# Designing a minibinder for a hotdog domain

A site built from an exposed β-strand and neighbouring helices poses two chemical problems at once. A binder must satisfy backbone hydrogen bonds, which demand precise geometry, while covering a nonpolar surface bordered by charged side chains. Our target is an A-factor biosynthesis hotdog domain-containing protein from Glycomyces.

Target sequence: MSISSRTVIVVGVRFKGFSSEHPDVMTISQILEELQTGMHGTEGGTIRLRPGQGLTAADWERLEAVVVRVGVAHRMHLDPFATEPLGTAEVHKRLPSNALVAALHSTEPGVFRAALRIHNDNELLLDHQTGQHVQGMVVVEAARQMFLAVTERYYVAPERRGGYYFVINSMKTTFENFLFPLAAEIEYRVTEAAVGDPTRLRFAAEIGVHQGGRRCALTEVSFTAFESELIEGKEHRRATDAVSHESRLHAGVGAGA

Starting binder: MELEFTIHPNDTKEELEEMKEKLEEKLEELKKKNPDDPDTRIQIEFVKWQIEVIENFLLIMDD

A model of the two together, with the target as the first chain:
Amino acid sequence: MSISSRTVIVVGVRFKGFSSEHPDVMTISQILEELQTGMHGTEGGTIRLRPGQGLTAADWERLEAVVVRVGVAHRMHLDPFATEPLGTAEVHKRLPSNALVAALHSTEPGVFRAALRIHNDNELLLDHQTGQHVQGMVVVEAARQMFLAVTERYYVAPERRGGYYFVINSMKTTFENFLFPLAAEIEYRVTEAAVGDPTRLRFAAEIGVHQGGRRCALTEVSFTAFESELIEGKEHRRATDAVSHESRLHAGVGAGA
Amino acid sequence: MELEFTIHPNDTKEELEEMKEKLEEKLEELKKKNPDDPDTRIQIEFVKWQIEVIENFLLIMDD
């Protein structure tokens, strides 16, 4: 007798067009509805649930709770959901939904890996993911978030984290294969690290996005981290100069422009 | 497809401000195109990103 086993990839609702074309891909809404109506309770064998893109930890916890509540936990097994989301400060975003990097870790000196994590409500590039022909700004932004996070976590002393202002000197992203709303990994390789002057750190890196054994994109970046106290002084002085100029313009010059 | 941006070490503040102005003009031209074209959308977002990168760089430059 054979025991059937099936893997179902669960995605956020934003990827409904993708799931509708692939019978082993379901949206979180679809699988929750089917569980709650009893549609998954009748066949022998096991189902492995694997997270794709467009999910949060809360979504995965909710799915797990429903699987337990409807009494099918003995045959539906949820893969782990990465438990270390990067904070908004590490990736320089205000909204957690715009963070793209999770589970950042070192694999060897100068080499780091993370999971690509696309929130269902990421504001810009995934609203219009039609036809799978654009890997666009999600890849560019994920590469940016990677170099910020790697640098802050691994190249900056803990007491100085958040104390640097980052600028990009150059960035080139080459799109090599389509990126689908499935699990994907980011690999970061340091190609230059000049950290002898703590007021000005300089780096270069190669950042690959990988899926299904293929590289989907490569970003080559060089960037500089400046000590924030130097920038804060410049910004305050420039703001003071602008206020002074505006005050004199209205008082003495007459014509605005 | 490639997306590429470079600020050269010898670029002056005036040169970066000129780059920013040209990108702002390009952005306005792109906004006049078909908003449903995916290639136009990515170009708009990339130009916005380039403008932000230049603005951040200008903040660190001496007057």

The 63-residue binder pairs its first strand with target residues 169 to 175 and lays its second helix alongside. Below, residues numbered above 100 always belong to the target. All structures and effects come from computer prediction, and none is measured. Each design is built from and compared with the reference, meaning the best design so far.

## The paired strand and the Met137 patch

The first design combines Leu3Val and Phe46Ile. Binder Leu3 pairs with the backbone of target Thr173 and rests against Phe175, while Phe46 touches Met137. The edits appear to impair predicted binding. No reliable pose emerges, so we can only suspect that smaller, β-branched side chains fit these places less well.

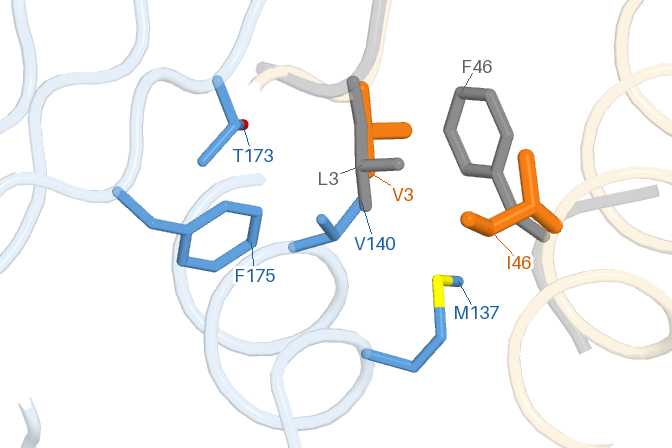
Leu3Val and Phe46Ile near target Met137, Thr173 and Phe175, with old side chains gray, new ones orange and target residues blue. Throughout, dashed lines are the polar contacts of just the one model drawn; only those that persist from model to model count as bonds in the text.

Next come Met1Asn, Glu4Tyr and Ile60Gly. Met1 pairs with and lies against target Phe175, Glu4 touches Lys172, and Ile60 contacts Tyr165, Val167, Phe226 and Ile231. Predicted affinity turns out far lower, and the binder's placement is uncertain. Removing the side chain at 60 plausibly leaves a nonpolar cluster uncovered, though the other edits may contribute.

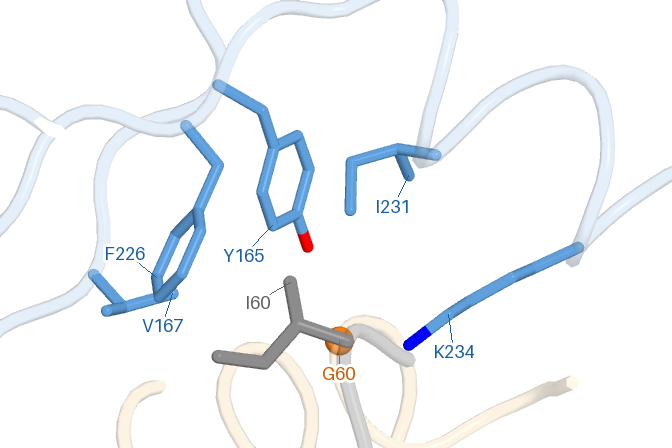
Ile60Gly, laid onto the reference pose, among target Tyr165, Val167, Phe226 and Ile231.

Now consider Pro9Asp with Trp49Phe. Pro9 has no lasting target contact, and Trp49 sits against Met137, Val140, Ile168 and Met171. Introduced into the reference, the pair produces a large predicted gain, and both edits are carried forward. Asp9 forms a salt bridge with target Arg202. Phe49 keeps the old contacts and adds Arg144, while binder Phe5 now reaches Ile168 and Met171. The smaller ring may let strand and helix settle together, but the salt bridge could matter as much.

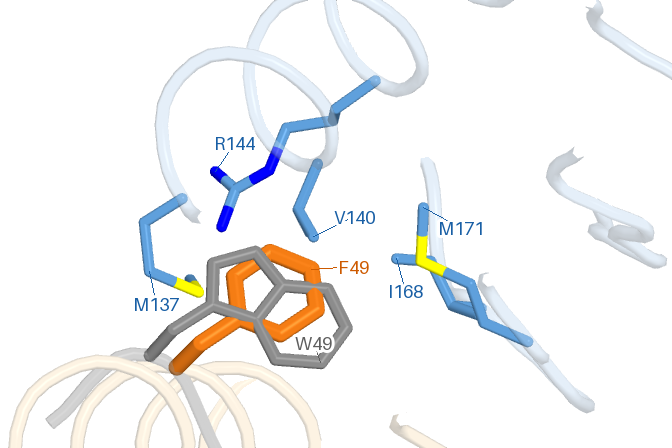
Trp49Phe beside target Met137, Val140, Arg144, Ile168 and Met171.

## The helix end and the strand tip

The next design carries Ile42Leu, Asn56Gln and Leu59Phe. Ile42 touches target Gly136, Met137 and Phe175, Asn56 hydrogen-bonds to Tyr165, and Leu59 meets Tyr165, Ile231, Glu235 and Arg238. Following these edits, the binder is predicted to bind more strongly, and this becomes the reference. Leu42 keeps the same partners, and Gln56 touches Tyr165 without the hydrogen bond. Phe59 exchanges Tyr165 for Lys234, while binder Asp62 moves its salt bridge from Lys234 to Arg238. The ring may suit the aliphatic stems of these charged residues, although no edit is tested alone.

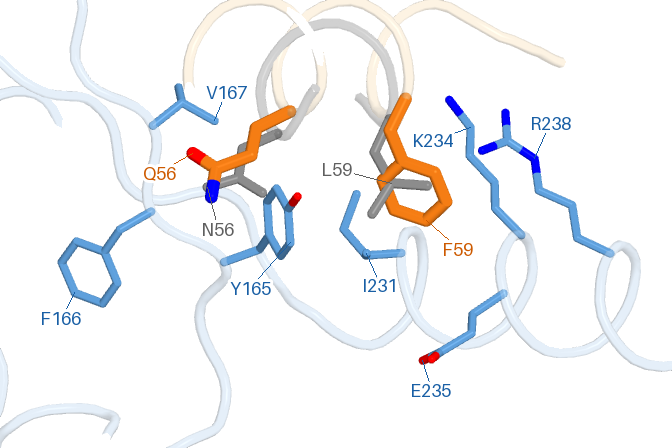
Leu59Phe and Asn56Gln near target Tyr165, Ile231, Lys234, Glu235 and Arg238.

Met1Phe, Glu4Tyr and Asp9Phe replace residues that contact target Phe175, Lys172 and Arg202, respectively. The modelled outcome for engagement of the target is a large loss. Phe1 and Tyr4 keep their predecessors' partners, but Phe9 trades the salt bridge for contact with Phe226, and binder Phe49 loses Val140. Giving up the charge pair is one likely cost.

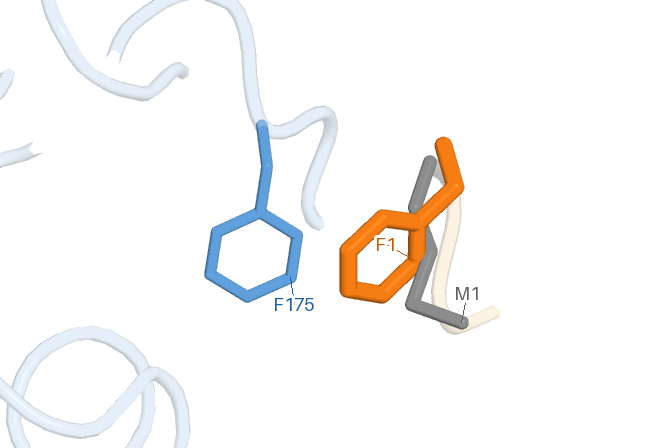
Met1Phe beside target Phe175.

Met1Leu and Phe59Met alter the residue on target Phe175 and the ring against Ile231, Lys234, Glu235 and Arg238. The pair appears to impair binding in the model. Leu1 preserves its contacts, while Met59 gains Tyr165 but no longer rests against Lys234 or Arg238. That shift may matter, but a subtler cost at position 1 is also possible.

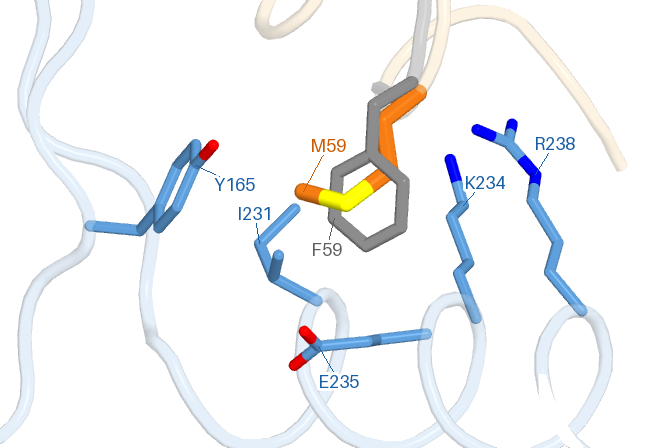
Phe59Met near target Tyr165, Ile231, Lys234 and Arg238.

## The surface from Phe175 to Val167

Leu3Gln and Leu42Tyr change two leucines that share target Phe175, with Leu42 also touching Gly136 and Met137. Computed affinity turns out much lower, and the complex has no dependable geometry. A polar amide and a bulky phenol may both be awkward on this nonpolar surface.

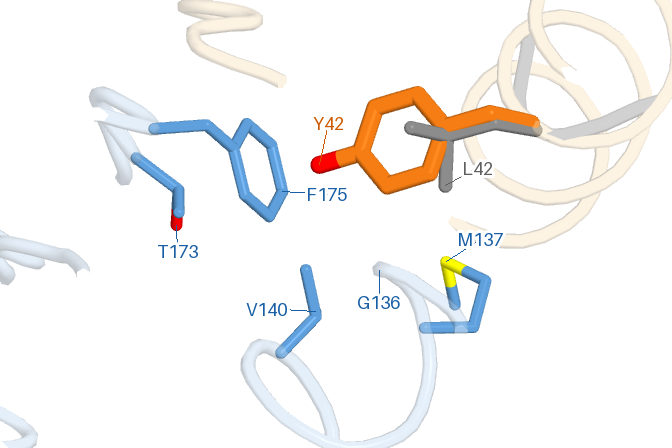
Leu42Tyr, laid onto the reference pose, near target Gly136, Met137 and Phe175.

Another design makes Phe5Tyr, Phe46Tyr and Phe57Val. Phe5 lies on target Ile168 and Met171, Phe46 on Met137, and Phe57 across Val167, Ile168 and Asn169. Together the edits produce a large predicted loss. Tyr5 retains its backbone pairing but stops lying against Met171, and Val57 reaches only Val167. Tyr46 adds Val140, which perhaps cannot offset the thinner coverage of the target strand.

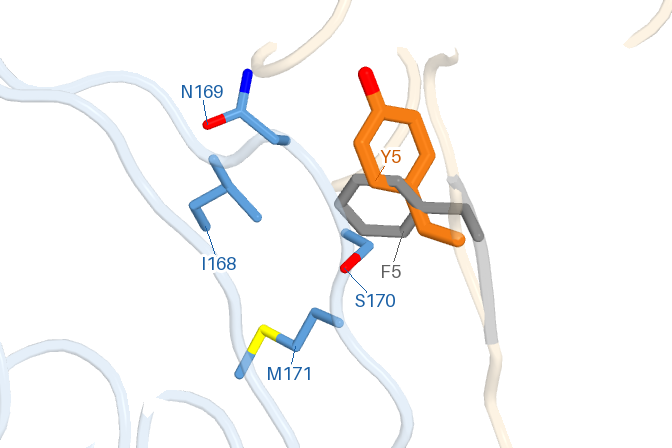
Phe5Tyr along target Ile168, Asn169, Ser170 and Met171.

Met1Leu, Leu3Gln and Phe57Thr replace the two strand residues on target Phe175 and the ring spanning Val167 to Asn169. This binder is expected to bind far more weakly. The backbone pairing survives, but Gln3 leaves Phe175 and Thr57 only grazes Val167 and Ile168. Backbone hydrogen bonds seem to need side-chain support.

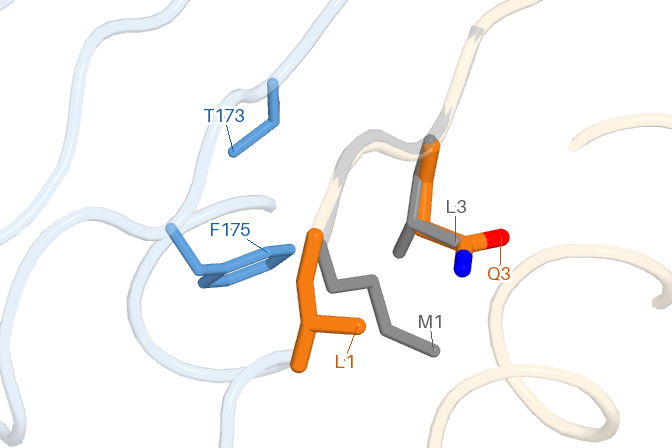
Leu3Gln and Met1Leu beside target Thr173 and Phe175.

Take Glu4Asp with Phe49Trp. Glu4 touches target Lys172, and in the current reference Phe49 contacts Val140, Arg144, Ile168 and Met171. The predicted result is a large loss of engagement. Asp4 still touches Lys172. Trp49 picks up Met137 but loses Val140 and Arg144, and binder Phe5 no longer nestles against Ile168 and Met171. This mirrors the earlier change at 49, suggesting that the larger indole keeps Phe5 from seating.

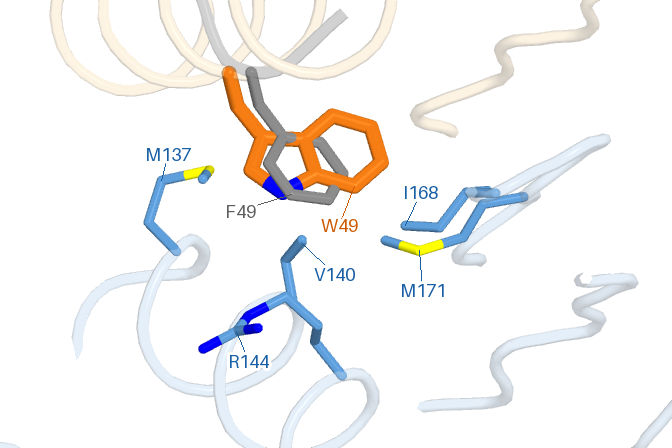
Phe49Trp beside target Met137, Val140, Arg144, Ile168 and Met171.

## The charged rim and the helix face

Glu2Thr and Phe59Gln replace a glutamate that touches target Thr174 and forms a salt bridge with Lys172, and the ring lying along Ile231, Lys234, Glu235 and Arg238. They appear to have essentially no effect on predicted binding, so the reference stays. Thr2 merely touches Lys172. Gln59 gives up the ring's contacts but hydrogen-bonds to Tyr165 and keeps the backbone bond to Arg238. The new polar contact may compensate, so an aromatic ring at 59 seems dispensable.

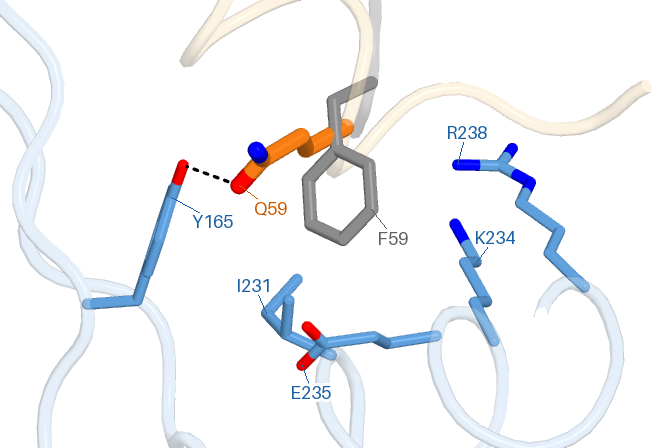
Phe59Gln near target Tyr165, Ile231, Lys234 and Arg238.

Glu45Arg, Phe46Tyr and Gln56Ser alter two residues touching target Met137 and one touching Tyr165. Modelled affinity turns out lower. All keep those partners, and Arg45 adds Leu124 and a salt bridge with Asp127, but binder Leu42 loses Phe175. The new charge pair may be too exposed to pay for that loss.

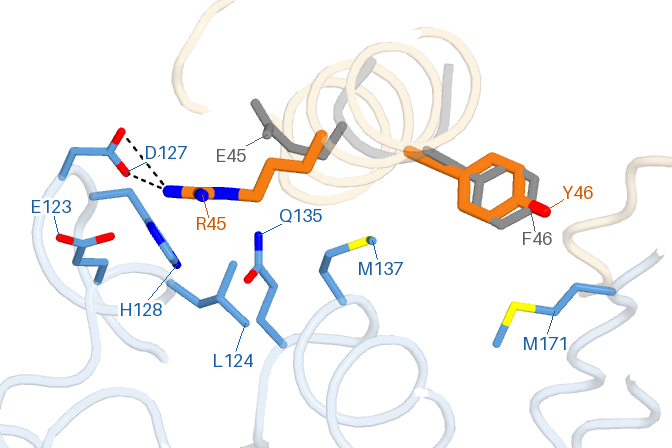
Glu45Arg and Phe46Tyr near target Leu124, Asp127 and Met137.

Next are Phe46Leu, Phe49His and Asp62Glu. Phe46 touches target Met137, Phe49 occupies the patch around Val140, Ile168 and Met171, and Asp62 pairs with Arg238. The edits produce a large loss in computed binding, with no trustworthy pose to inspect. Burying a polar imidazole among nonpolar side chains is a plausible penalty, though not an isolated one.

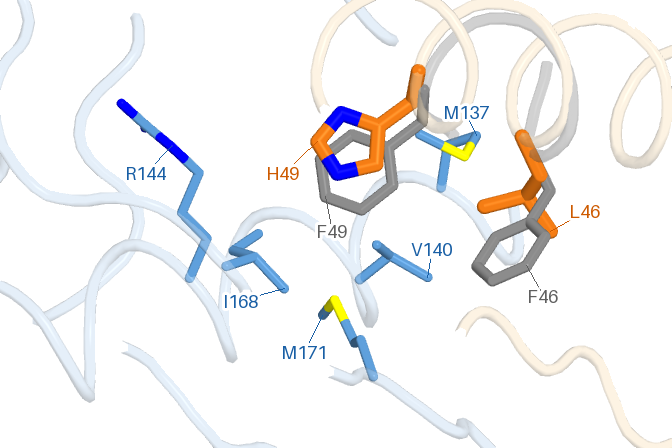
Phe49His and Phe46Leu near target Met137, Val140, Ile168 and Met171.

Leu3Pro, Glu4Gln and Phe59Ile affect the strand beside target Thr173, Phe175 and Lys172, and the helix end beside Ile231 and Arg238. The binder is predicted to bind much more weakly, and its position is unresolved. Proline has no backbone NH to donate, so it probably disrupts pairing with Thr173.

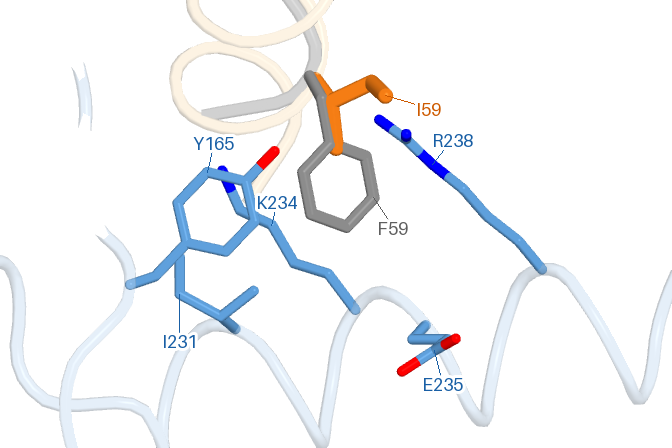
Phe59Ile, laid onto the reference pose, near target Ile231, Lys234, Glu235 and Arg238.

Glu2Leu, Val53Phe and Asp62Phe replace the acids paired with target Lys172 and Arg238, and a small residue on Ile168. The computed outcome is a large loss. Leu2 stays in contact without a salt bridge, and Phe62 finds no stable partner. Phe53 still touches Ile168, but binder Phe57 loses Ile168 and Asn169. Since Glu2Thr was tolerated in another combination, crowding at 53 and the missing charge at 62 are likelier causes.

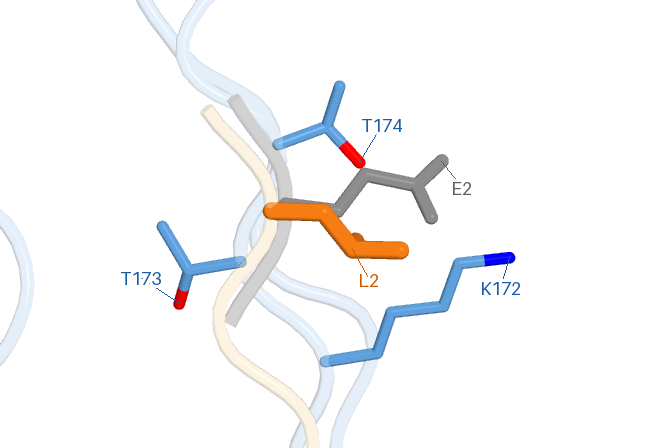
Glu2Leu beside target Lys172, Thr173 and Thr174.

Phe49Tyr, Gln56Trp and Phe57Tyr change the ring by target Val140, the residue on Tyr165 and the ring over Val167 to Asn169. They appear to impair predicted binding severely. Trp56 spreads over Tyr165, Val167, Phe226 and Ile231, and Tyr57 hydrogen-bonds to Asn169 and the Ile168 backbone. However, Tyr49 loses Val140, and binder Phe46, Phe59 and Ile60 lose Met137, Ile231 and Tyr165, respectively. The added bulk may displace existing contacts.

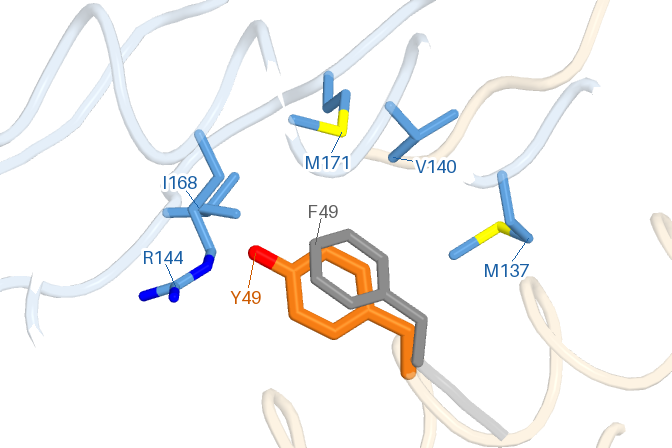
Phe49Tyr beside target Met137, Val140, Arg144, Ile168 and Met171.

Now take Glu4Gly, Phe57His and Ile60Leu. Glu4 touches target Lys172, Phe57 covers Val167 to Asn169, and Ile60 at this stage rests on Tyr165 and Phe226. Predicted affinity turns out higher, and the edits are kept. Gly4 makes only glancing contact. His57 stays on Val167 and hydrogen-bonds to the Ile168 backbone, while Leu60 adds Val167 and Ile231. Tyr57 made a similar bond in a losing design, so the better fit at 60 may matter, but the credit cannot be divided.

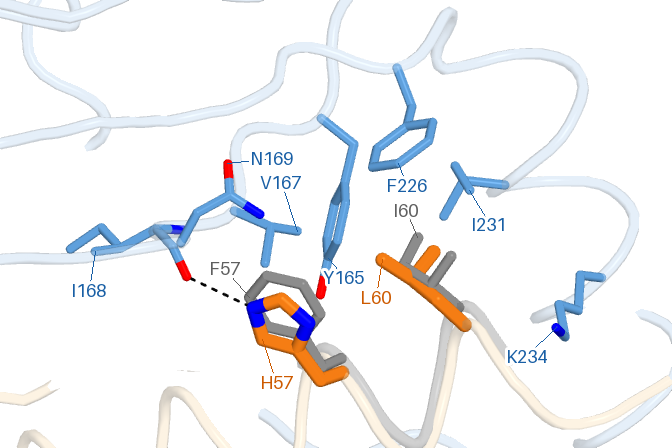
Ile60Leu and Phe57His near target Tyr165, Val167, Ile168, Phe226 and Ile231.

## What this target wants

That design is the best overall, with a confidently modelled interface and far stronger predicted binding than the start. It carries Glu4Gly, Pro9Asp, Ile42Leu, Trp49Phe, Asn56Gln, Phe57His, Leu59Phe and Ile60Leu.

Final binder: MELGFTIHDNDTKEELEEMKEKLEEKLEELKKKNPDDPDTRLQIEFVKFQIEVIEQHLFLMDD

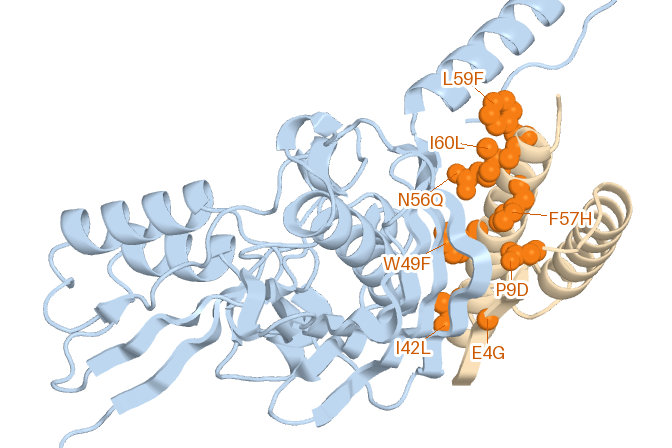
The final complex, with the target pale blue, the binder pale orange and side chains that differ from the start as orange spheres.

The predictions favor a strand whose positions 1, 3, 5 and 7 pair with the target backbone, with Met1 and Leu3 covering Phe175 and Phe5 covering Ile168 and Met171. On the helix, they favor Leu42, Phe46 and Phe49 over the patch around target Met137 and Val140, a small Val53 on Ile168, and Leu60 against Tyr165, Val167, Phe226 and Ile231. Gln56 and His57 suit the surface by Tyr165 and Val167, and position 59 accepts phenylalanine or, apparently, glutamine. At the rim, aspartates at 9 and 62 complement target Arg202 and Arg238.

Because edits always come in groups, the cautions are inferences. The predictions disfavor proline or glutamine at 3, larger or more polar rings at 49, small side chains at 57 and 60, extra bulk at 42, 53 and 56, and nonpolar replacements for the two aspartates.